Fitting a nanobody to the Klebsiella immunity protein CdiI

A surface that mixes acidic and hydrophobic side chains poses an awkward problem: a binder has to cover the greasy parts without stripping water from carboxylates it cannot pair. This site on CdiI, a ribonuclease toxin immunity protein from Klebsiella, was such a surface, with glutamates scattered among nonpolar residues across strands and loops. All structures and binding outcomes here came from computation, not measurement.

The target sequence: MRELFGQPYDTTEENWVIKGYFDRMYSDGDFVRAIRLLVERNALNTDGAYCCFINNIENGSVEVEFAWGYPPSEEETVVVSEETCFEYLKLAAKKYIQRHPEDVCIVQGIISKLA

The starting nanobody: DVQLVESGGGLVQAGGSLRVSCAASGRTSDIKTVGWFRQAPGKEREFVAAILWIGGSTYYADSVKGRFTISRDSAKNTVYLQMNSLKPEDTAVYYCAAGNGFSIKLISRRGFYQYWGQGTQVTVSS

A model of the two together, with the target as the first chain:
């Protein structure tokens, strides 16, 4: 099984795009590298799966865009808070550890940087 | 890093046309989006147009739709803004900007873009 959340995604869900992003990182063998970058507010991008951290100059908040498609359409993007981004990261990491229990220490170490 | 240099600004009569250019150099493989912004005296910098590097999709502010065309020459790492039917309200310093992320919903926000040019003055006389 090469996906953590798994297709088909329910496109009526607000944040289905985020599941697509993490599934692509997993299927490409890049999951651990991707979450290591995300906790540092950097992103791994590939053809068809994108993430970008944006500072909102007006209020100082950080927004995170996920996009899934090549190129993604407007319906294949979502903008969320850092909190929502990290909630999905933790959900994906739980699924990853279930399949890769030998990596539990590495993954938990990365997640501990979230605070 | 990425360097952006605008050129082609000048004085033009209302109803006339002008093309400004943005030449990118340096780590241009990091560029995913190029946009044009403008700033009139006493006003905030506002979005004009953008083009995605992959796919070539274009986006415009409502105030310039139908009059301005953004395009790119991938062989030269250059983006153009063709400005037709110019009005005195188009008078501004025009800035080129480049983003290293991929975003459709944030493409008009200044904070999306990490690299900026020095600007080129466009003056439209009545």
């Amino acid at each position: 099984m090469r996906e953590l959340f798994g297709q088909p995604y329910d496109t009526t869900e607000e944040n289905w795009v985020i599941k697509g992003y993490f599934d692509r990182m997993y299927s490409d063998g890049d999951f651990v590298r991707a979450i290591r970058l995300l906790v540092e507010r950097n992103a791994l991008n590939t053809d068809g799966a994108y993430c970008c951290f944006i500072n909102n100059i007006e209020n100082g908040s950080v927004e995170v865009e996920f996009a899934w498609g090549y190129p993604p359409s407007e319906e294949e993007t979502v903008v969320v808070s850092e909190e929502t981004c990290f909630e999905y990261l933790k959900l994906a990491a739980k699924k990853y550890i279930q399949r890769h229990p030998e990596d539990v220490c590495i993954v938990q170490g990365i997640i501990s940087k979230l605070a | 890093d990425v360097q952006l240099v605008e050129s082609g600004g000048g004085l033009v009569q209302a109803g006339g046309s002008l093309r400004v250019s943005c030449a990118a150099s340096g780590r241009t493989s990091d560029i995913k989006t190029v946009g044009w912004f403008r700033q009139a005296p006493g006003k905030e910098r506002e979005f004009v147009a953008a083009i995605l590097w992959i796919g070539g999709s274009t986006y415009y502010a409502d105030s310039v739709k139908g009059r301005f065309t953004i395009s790119r020459d991938s062989a030269k790492n250059t983006v153009y803004l063709q400005m037709n039917s110019l009005k005195p309200e188009d008078t501004a310093v025009y800035y080129c900007a480049a983003g290293n992320g991929f975003s459709i919903k944030l493409i008009s926000r200044r904070g999306f873009y990490q690299y900026w040019g020095q600007g080129t003055q466009v003056t439209v006389s009545s």

Numbering is sequential along each chain, not by an antibody scheme. The nanobody initially engaged mainly through CDR3, home to every mutated position except 52 and 54 in CDR2. Each candidate was made from the running best and compared with it.

The first candidate was I54S+S103F+I104L. Binder I54 had rested on target Y70, S103 had made a backbone hydrogen bond to target E65, and I104 had leaned on target E74. Predicted binding deteriorated. The model could not place the binder reliably, so no contact explained the loss.

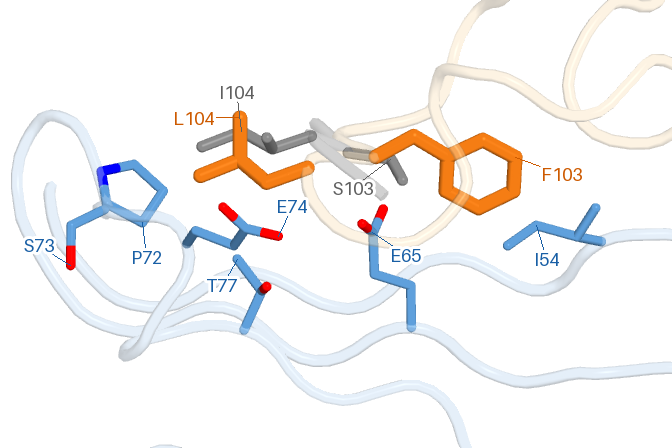
Binder mutations I104L and S103F near target E65, P72, E74 and T77, with old side chains gray, new ones orange and target residues blue. Each close-up shows one of several predicted models, with close polar atoms joined by dashes; some don't hold up in repeat predictions, and the text doesn't count them.

In F102Y+R109S+G111R, the original phenylalanine had packed against target Y50 and P72, the arginine had formed a salt bridge with target E63, and the glycine had grazed target I54, N55 and I57. This binder was expected to bind less avidly. Its pose was uncertain, although removing the salt bridge was one plausible cost.

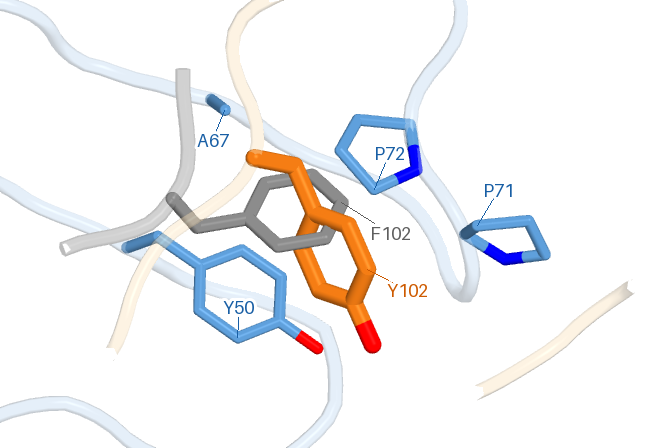
Binder mutation F102Y beside target Y50, A67, P71 and P72.

I54E+F102W+R109Q changed the residues that met target Y70, the target's Y50 and P72, and target E63, respectively. The complex showed impaired binding in the prediction. No convincing pose emerged, and the effects of a new acid, a larger ring and a missing positive charge could not be separated.

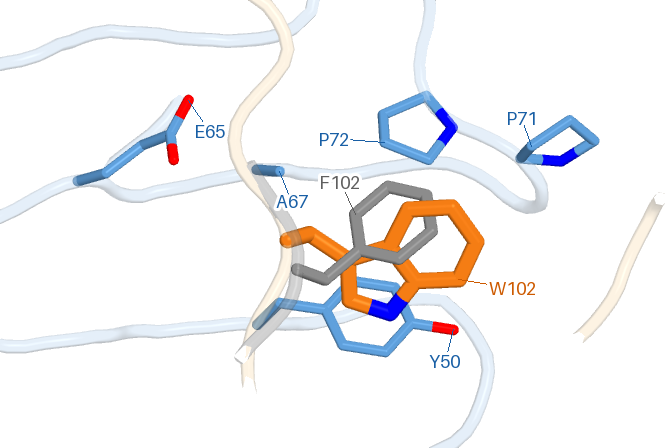
Binder mutation F102W with target Y50, E65, A67, P71 and P72.

G111P+F112Y replaced the glycine skimming target I54, N55 and I57 and the phenylalanine lying on target I54. Modelled binding declined, and the starting design remained the running best. Proline restricts a backbone and tyrosine adds a polar hydroxyl, but without a dependable pose either explanation was conjecture.

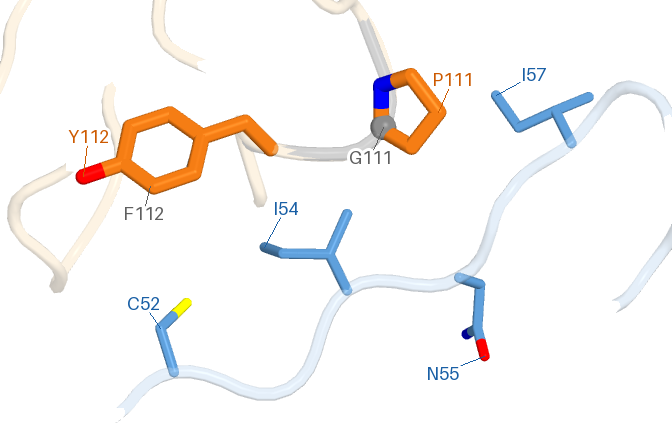
Binder mutations F112Y and G111P, laid onto the earlier design's pose, near target C52, I54, N55 and I57.

F102Y+L106V altered the ring against target Y50 and P72 and the leucine against target I54 and V79. The binder was predicted to bind more avidly and became the running best. Y102 now met target N45, V106 touched target I54 and E65, and I104 moved from target E74 to P72. Binder K105 gained a backbone hydrogen bond to target E65 as S103 lost its own, and binder I54 left target Y70. The benefit may have come from this reseating of the loop.

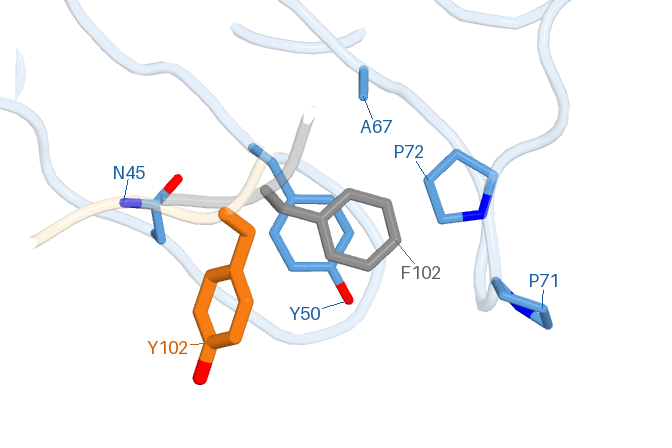
Binder mutation F102Y among target N45, Y50, A67, P71 and P72.

Next came Y102K+I104W+V106I. The tyrosine had touched target N45, the isoleucine had packed on target P72 and bonded through its backbone to E65, and the valine had met target I54 and E65. Computed binding was severely impaired. With no reliable placement, I could only suspect that such changes in charge and bulk did not fit the reseated loop.

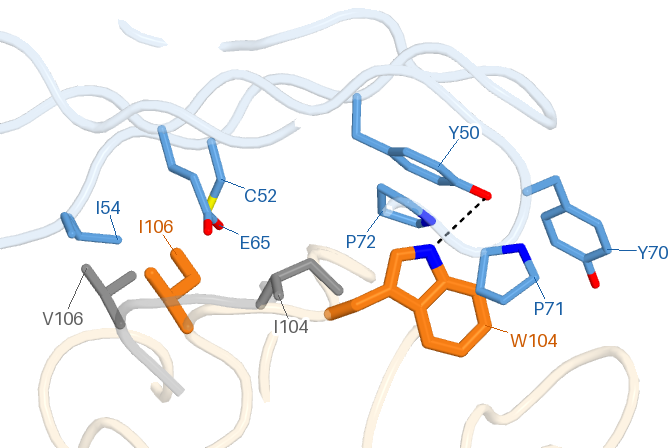
Binder mutations I104W and V106I near target Y50, I54, E65 and P72.

In L52K+N100P+Y102W, the leucine had lacked a steady partner, the asparagine had brushed target N42, and the tyrosine had rested on target N45. Predicted binding improved, and all three mutations were carried forward. The pose shifted: W102 spread across target Y50, A67, P71 and P72, and both its backbone and that of S103 hydrogen-bonded to target E65. P100 settled on target C52, binder I54 reached target P71, and K52 only grazed target E74. The broad indole probably suited this aromatic and proline-rich patch, perhaps with P100 steadying the loop. Tryptophan had also appeared in a losing candidate, so its company evidently mattered.

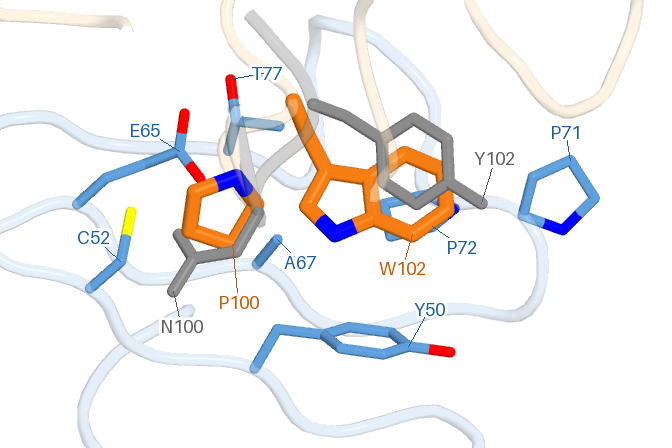
Binder mutations Y102W and N100P, with the old binder laid onto the new pose, beside target Y50, C52, E65, A67, P71 and P72.

P100L+W102F+R109H exchanged the proline on target C52, the tryptophan on the target's Y50 patch and the arginine paired with target E63. The binder was expected to bind far less avidly. L100 scarcely reached C52, F102 kept most of the patch but missed target P71, and H109 had no stable contact. Binder K105 also lost a salt bridge to target E74. Reduced packing and lost charge pairs probably added up.

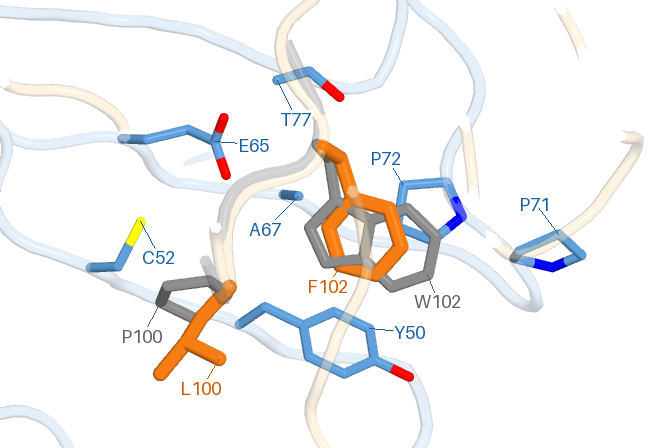
Binder mutations W102F and P100L with target Y50, C52, A67, P71 and P72.

S103N+F112R replaced a serine hydrogen-bonded to target E65 and E74 and the ring covering target I54. The modelled complex showed greatly impaired binding. No trustworthy pose was available, though a charged arginine seemed a poor substitute against an isoleucine.

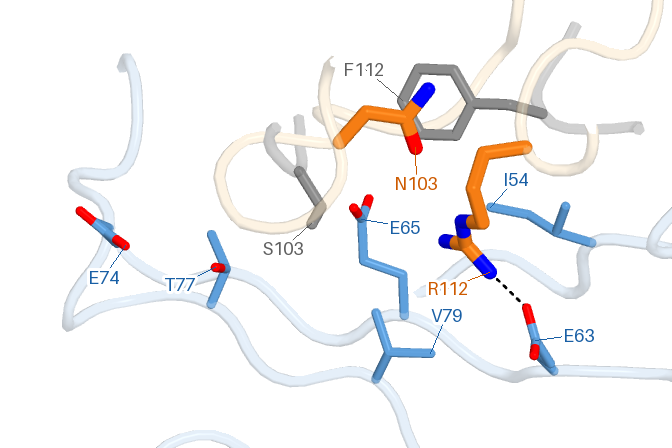
Binder mutations S103N and F112R near target I54, E63, E65 and E74.

I54L+P100Q+F112H changed residues packed against target P71, C52 and I54, respectively. Predicted binding deteriorated sharply. Binder L54 still met target P71, but Q100 held no steady contact and H112 only brushed target I54 and E65. Putting polar groups where nonpolar ones had packed was the likely cost.

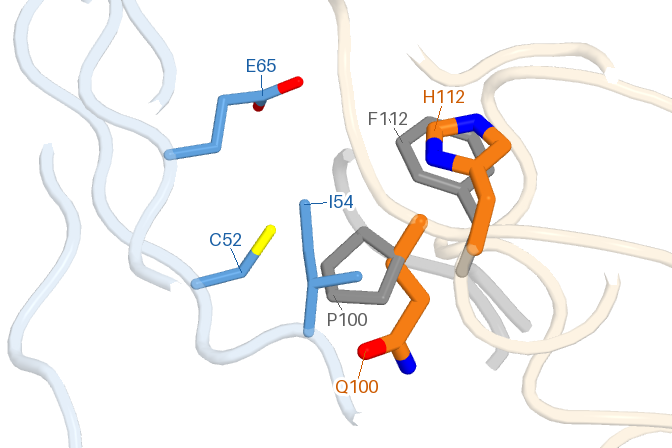
Binder mutations F112H and P100Q beside target C52, I54 and E65.

In K105T+G111S+Q114R, the lysine had paired with target E74, the glycine had hydrogen-bonded to target N55 backbone to backbone, and the glutamine had skimmed target F53. Much weaker binding was predicted. T105 found no lasting partner, S111 merely packed against N55, and R114 lightly touched target C52 and F53. Binder S103 also lost its bond to target E74, so leaving that carboxylate unpaired may have hurt, as may losing the glycine's backbone bond.

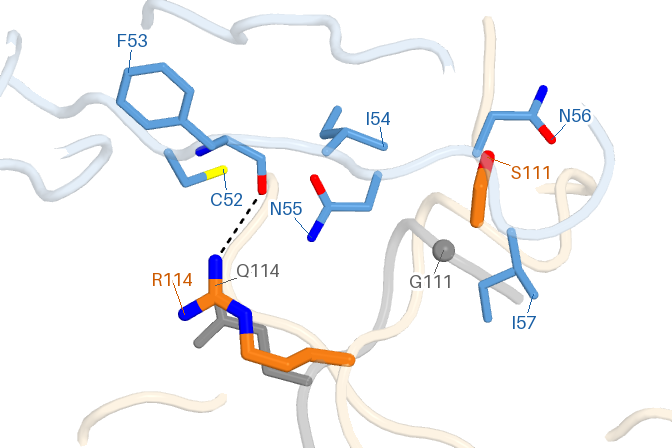
Binder mutations G111S and Q114R near target C52, F53, N55 and I57.

I104L+R109Q+R110Y altered an isoleucine packed and backbone-bonded to target E74, the arginine bridging to target E63, and another arginine lying on target I57. The complex showed impaired binding in the model. L104 and Y110 preserved their predecessors' contacts, whereas Q109 only grazed target I54, N56 and E63. Giving up the salt bridge and positive charge near an acidic surface was a reasonable explanation.

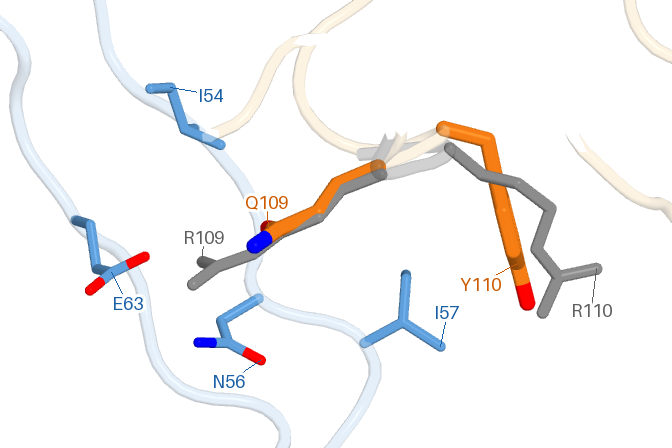
Binder mutations R109Q and R110Y with target I54, N56, I57 and E63.

I104N+G111N replaced that same isoleucine on target E74 and the glycine bonded to the backbone of target N55. Computed binding fell steeply. Yet N104 packed and hydrogen-bonded with E74, and N111 bonded to the N55 backbone while touching target I57. These contacts did not readily explain so large a drop, although the original backbone bonds were gone, as was the bond from binder S103 to target E74.

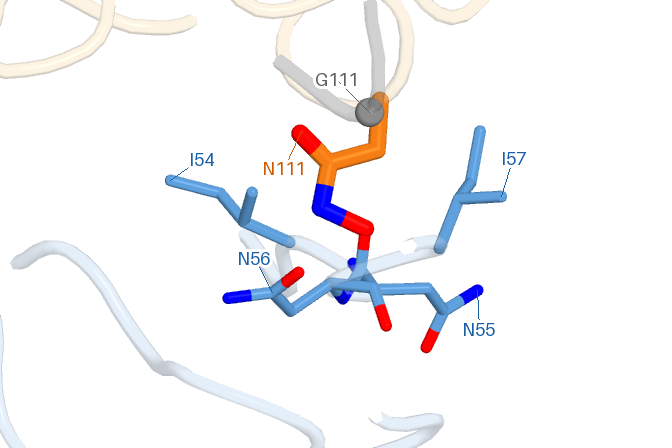
Binder mutation G111N beside target I54, N55, N56 and I57.

In G99F+G101L+V106L, G99 had made no steady contact, G101 had scarcely reached target C52 and E65, and V106 had sat on target V79. The binder was expected to bind more avidly, and this became the running best. L101 packed against target C52, I54 and E65, the restored L106 spanned target E63 and V79, and F99 still had no regular partner. Binder P100 moved from target C52 to I54, and S103 gained a hydrogen bond to target T77. The leucines probably filled space over the strands, though no mutation was tested alone.

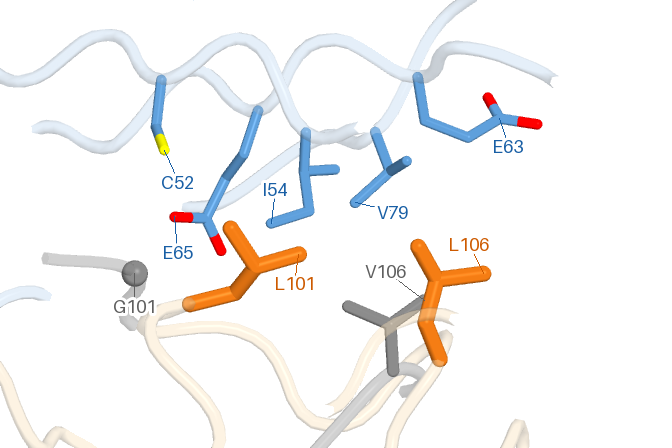
Binder mutations G101L and V106L with target C52, I54, E63, E65 and V79.

L101M+K105Y+R109K changed the leucine over target C52, I54 and E65, along with an arginine that by now only brushed target N56. The lysine it replaced had paired with target E74, hydrogen-bonded to T77 and lain on V79. Modelled binding was impaired. M101 missed C52, Y105 retained only the V79 packing, and K109 made no steady contact. Losing the polar contacts of the lysine at 105 seemed a likely contributor.

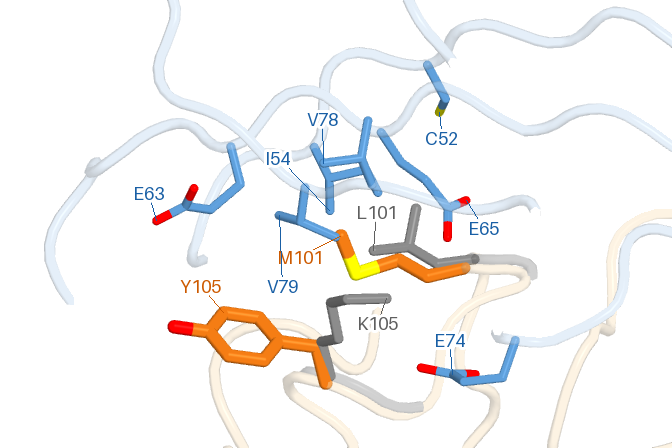
Binder mutations L101M and K105Y near target C52, I54, E65, E74 and V79.

In S103V+I104T+G111R, the serine had hydrogen-bonded to target E65, E74 and T77, the isoleucine had held target E74, and the glycine had bonded to the backbone of target I57. Predicted binding deteriorated greatly. V103 kept the backbone bond to E65 but lost the other hydrogen bonds, and binder K105 lost its salt bridge. T104 added a hydrogen bond to target E74, while R111 met target E58 and paired with E63, giving up the I57 bond. Apparently the new polar contacts could not replace the old network.

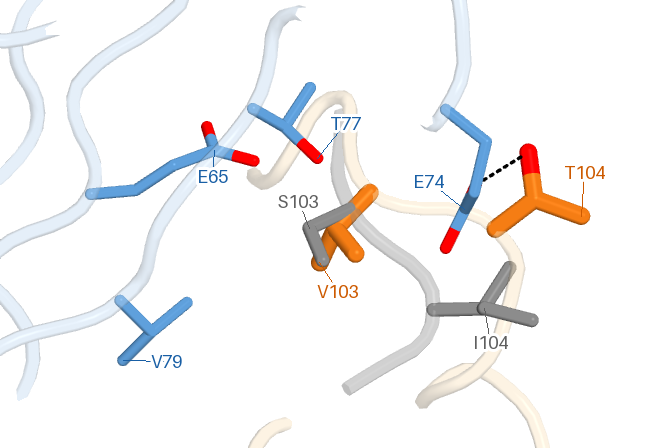
Binder mutations S103V and I104T beside target E65, E74, T77 and V79.

I104T+K105R+L106I altered the isoleucine on target E74, the lysine engaging target E74, T77 and V79, and the leucine across target E63 and V79. The binder was predicted to bind far less avidly. T104 added a bond to E74, R105 made hydrogen bonds but no salt bridge, and I106 hardly reached V79. Even conservative substitutions seemed to upset the fit here.

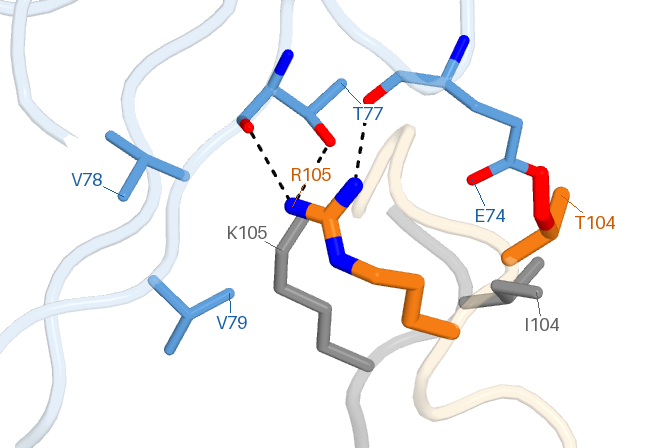
Binder mutations K105R and I104T with target E74, T77, V78 and V79.

K105R+R109Q+G111F replaced that same lysine, the arginine grazing target N56 and the glycine bonded to target I57. The computed complex showed impaired binding. This time R105 kept the salt bridge to target E74, though it again missed V79. Q109 had no steady partner, and F111 traded the backbone bond for packing on target N56 and E58. Arginine could therefore supply the charge pair, and the cost may have lain in the lost backbone bond or in looser packing along the loop.

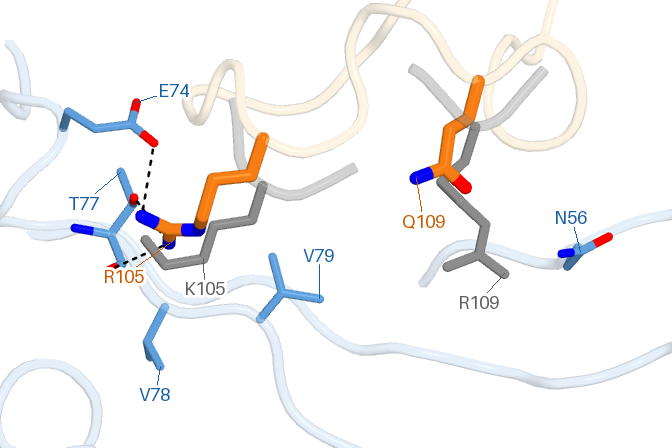
Binder mutations K105R and R109Q near target N56, E74, T77 and V79.

The best design overall was the one produced by G99F+G101L+V106L, and it was predicted to bind far better than the start, with a confidently modelled interface. Since position 106 had returned to leucine, its net changes were L52K+G99F+N100P+G101L+F102W.

Its sequence: DVQLVESGGGLVQAGGSLRVSCAASGRTSDIKTVGWFRQAPGKEREFVAAIKWIGGSTYYADSVKGRFTISRDSAKNTVYLQMNSLKPEDTAVYYCAAFPLWSIKLISRRGFYQYWGQGTQVTVSS

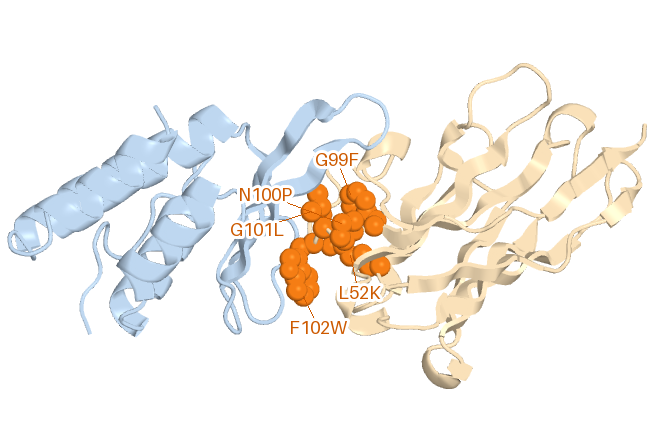
The whole final complex, with the target pale blue, the binder pale orange and side chains that differ from the start as orange spheres.

The predictions favored a CDR3 that covered the target's nonpolar patches while pairing its glutamates. For packing, that meant a broad aromatic, W102, on target Y50, A67, P71 and P72, nonpolar P100, L101 and F112 around target I54, and leucine at 106 reaching target V79. For polar contacts, it meant backbone bonds from binder 102 and 103 to target E65, a small hydroxyl at 103 and lysine at 105 serving target E74 and T77, and I104 lying against E74. Farther along, binder R110 paired with target E58, G111 bonded to the backbone of target I57, and Q114 bonded to that of target N55.

The predictions disfavored candidates that added a side chain at 111, made 112 more polar, or replaced S103, I104 or K105. Those replacing R109 also lost, even after its salt bridge had gone. Because the mutations always came in groups, these preferences describe combinations more securely than any single residue.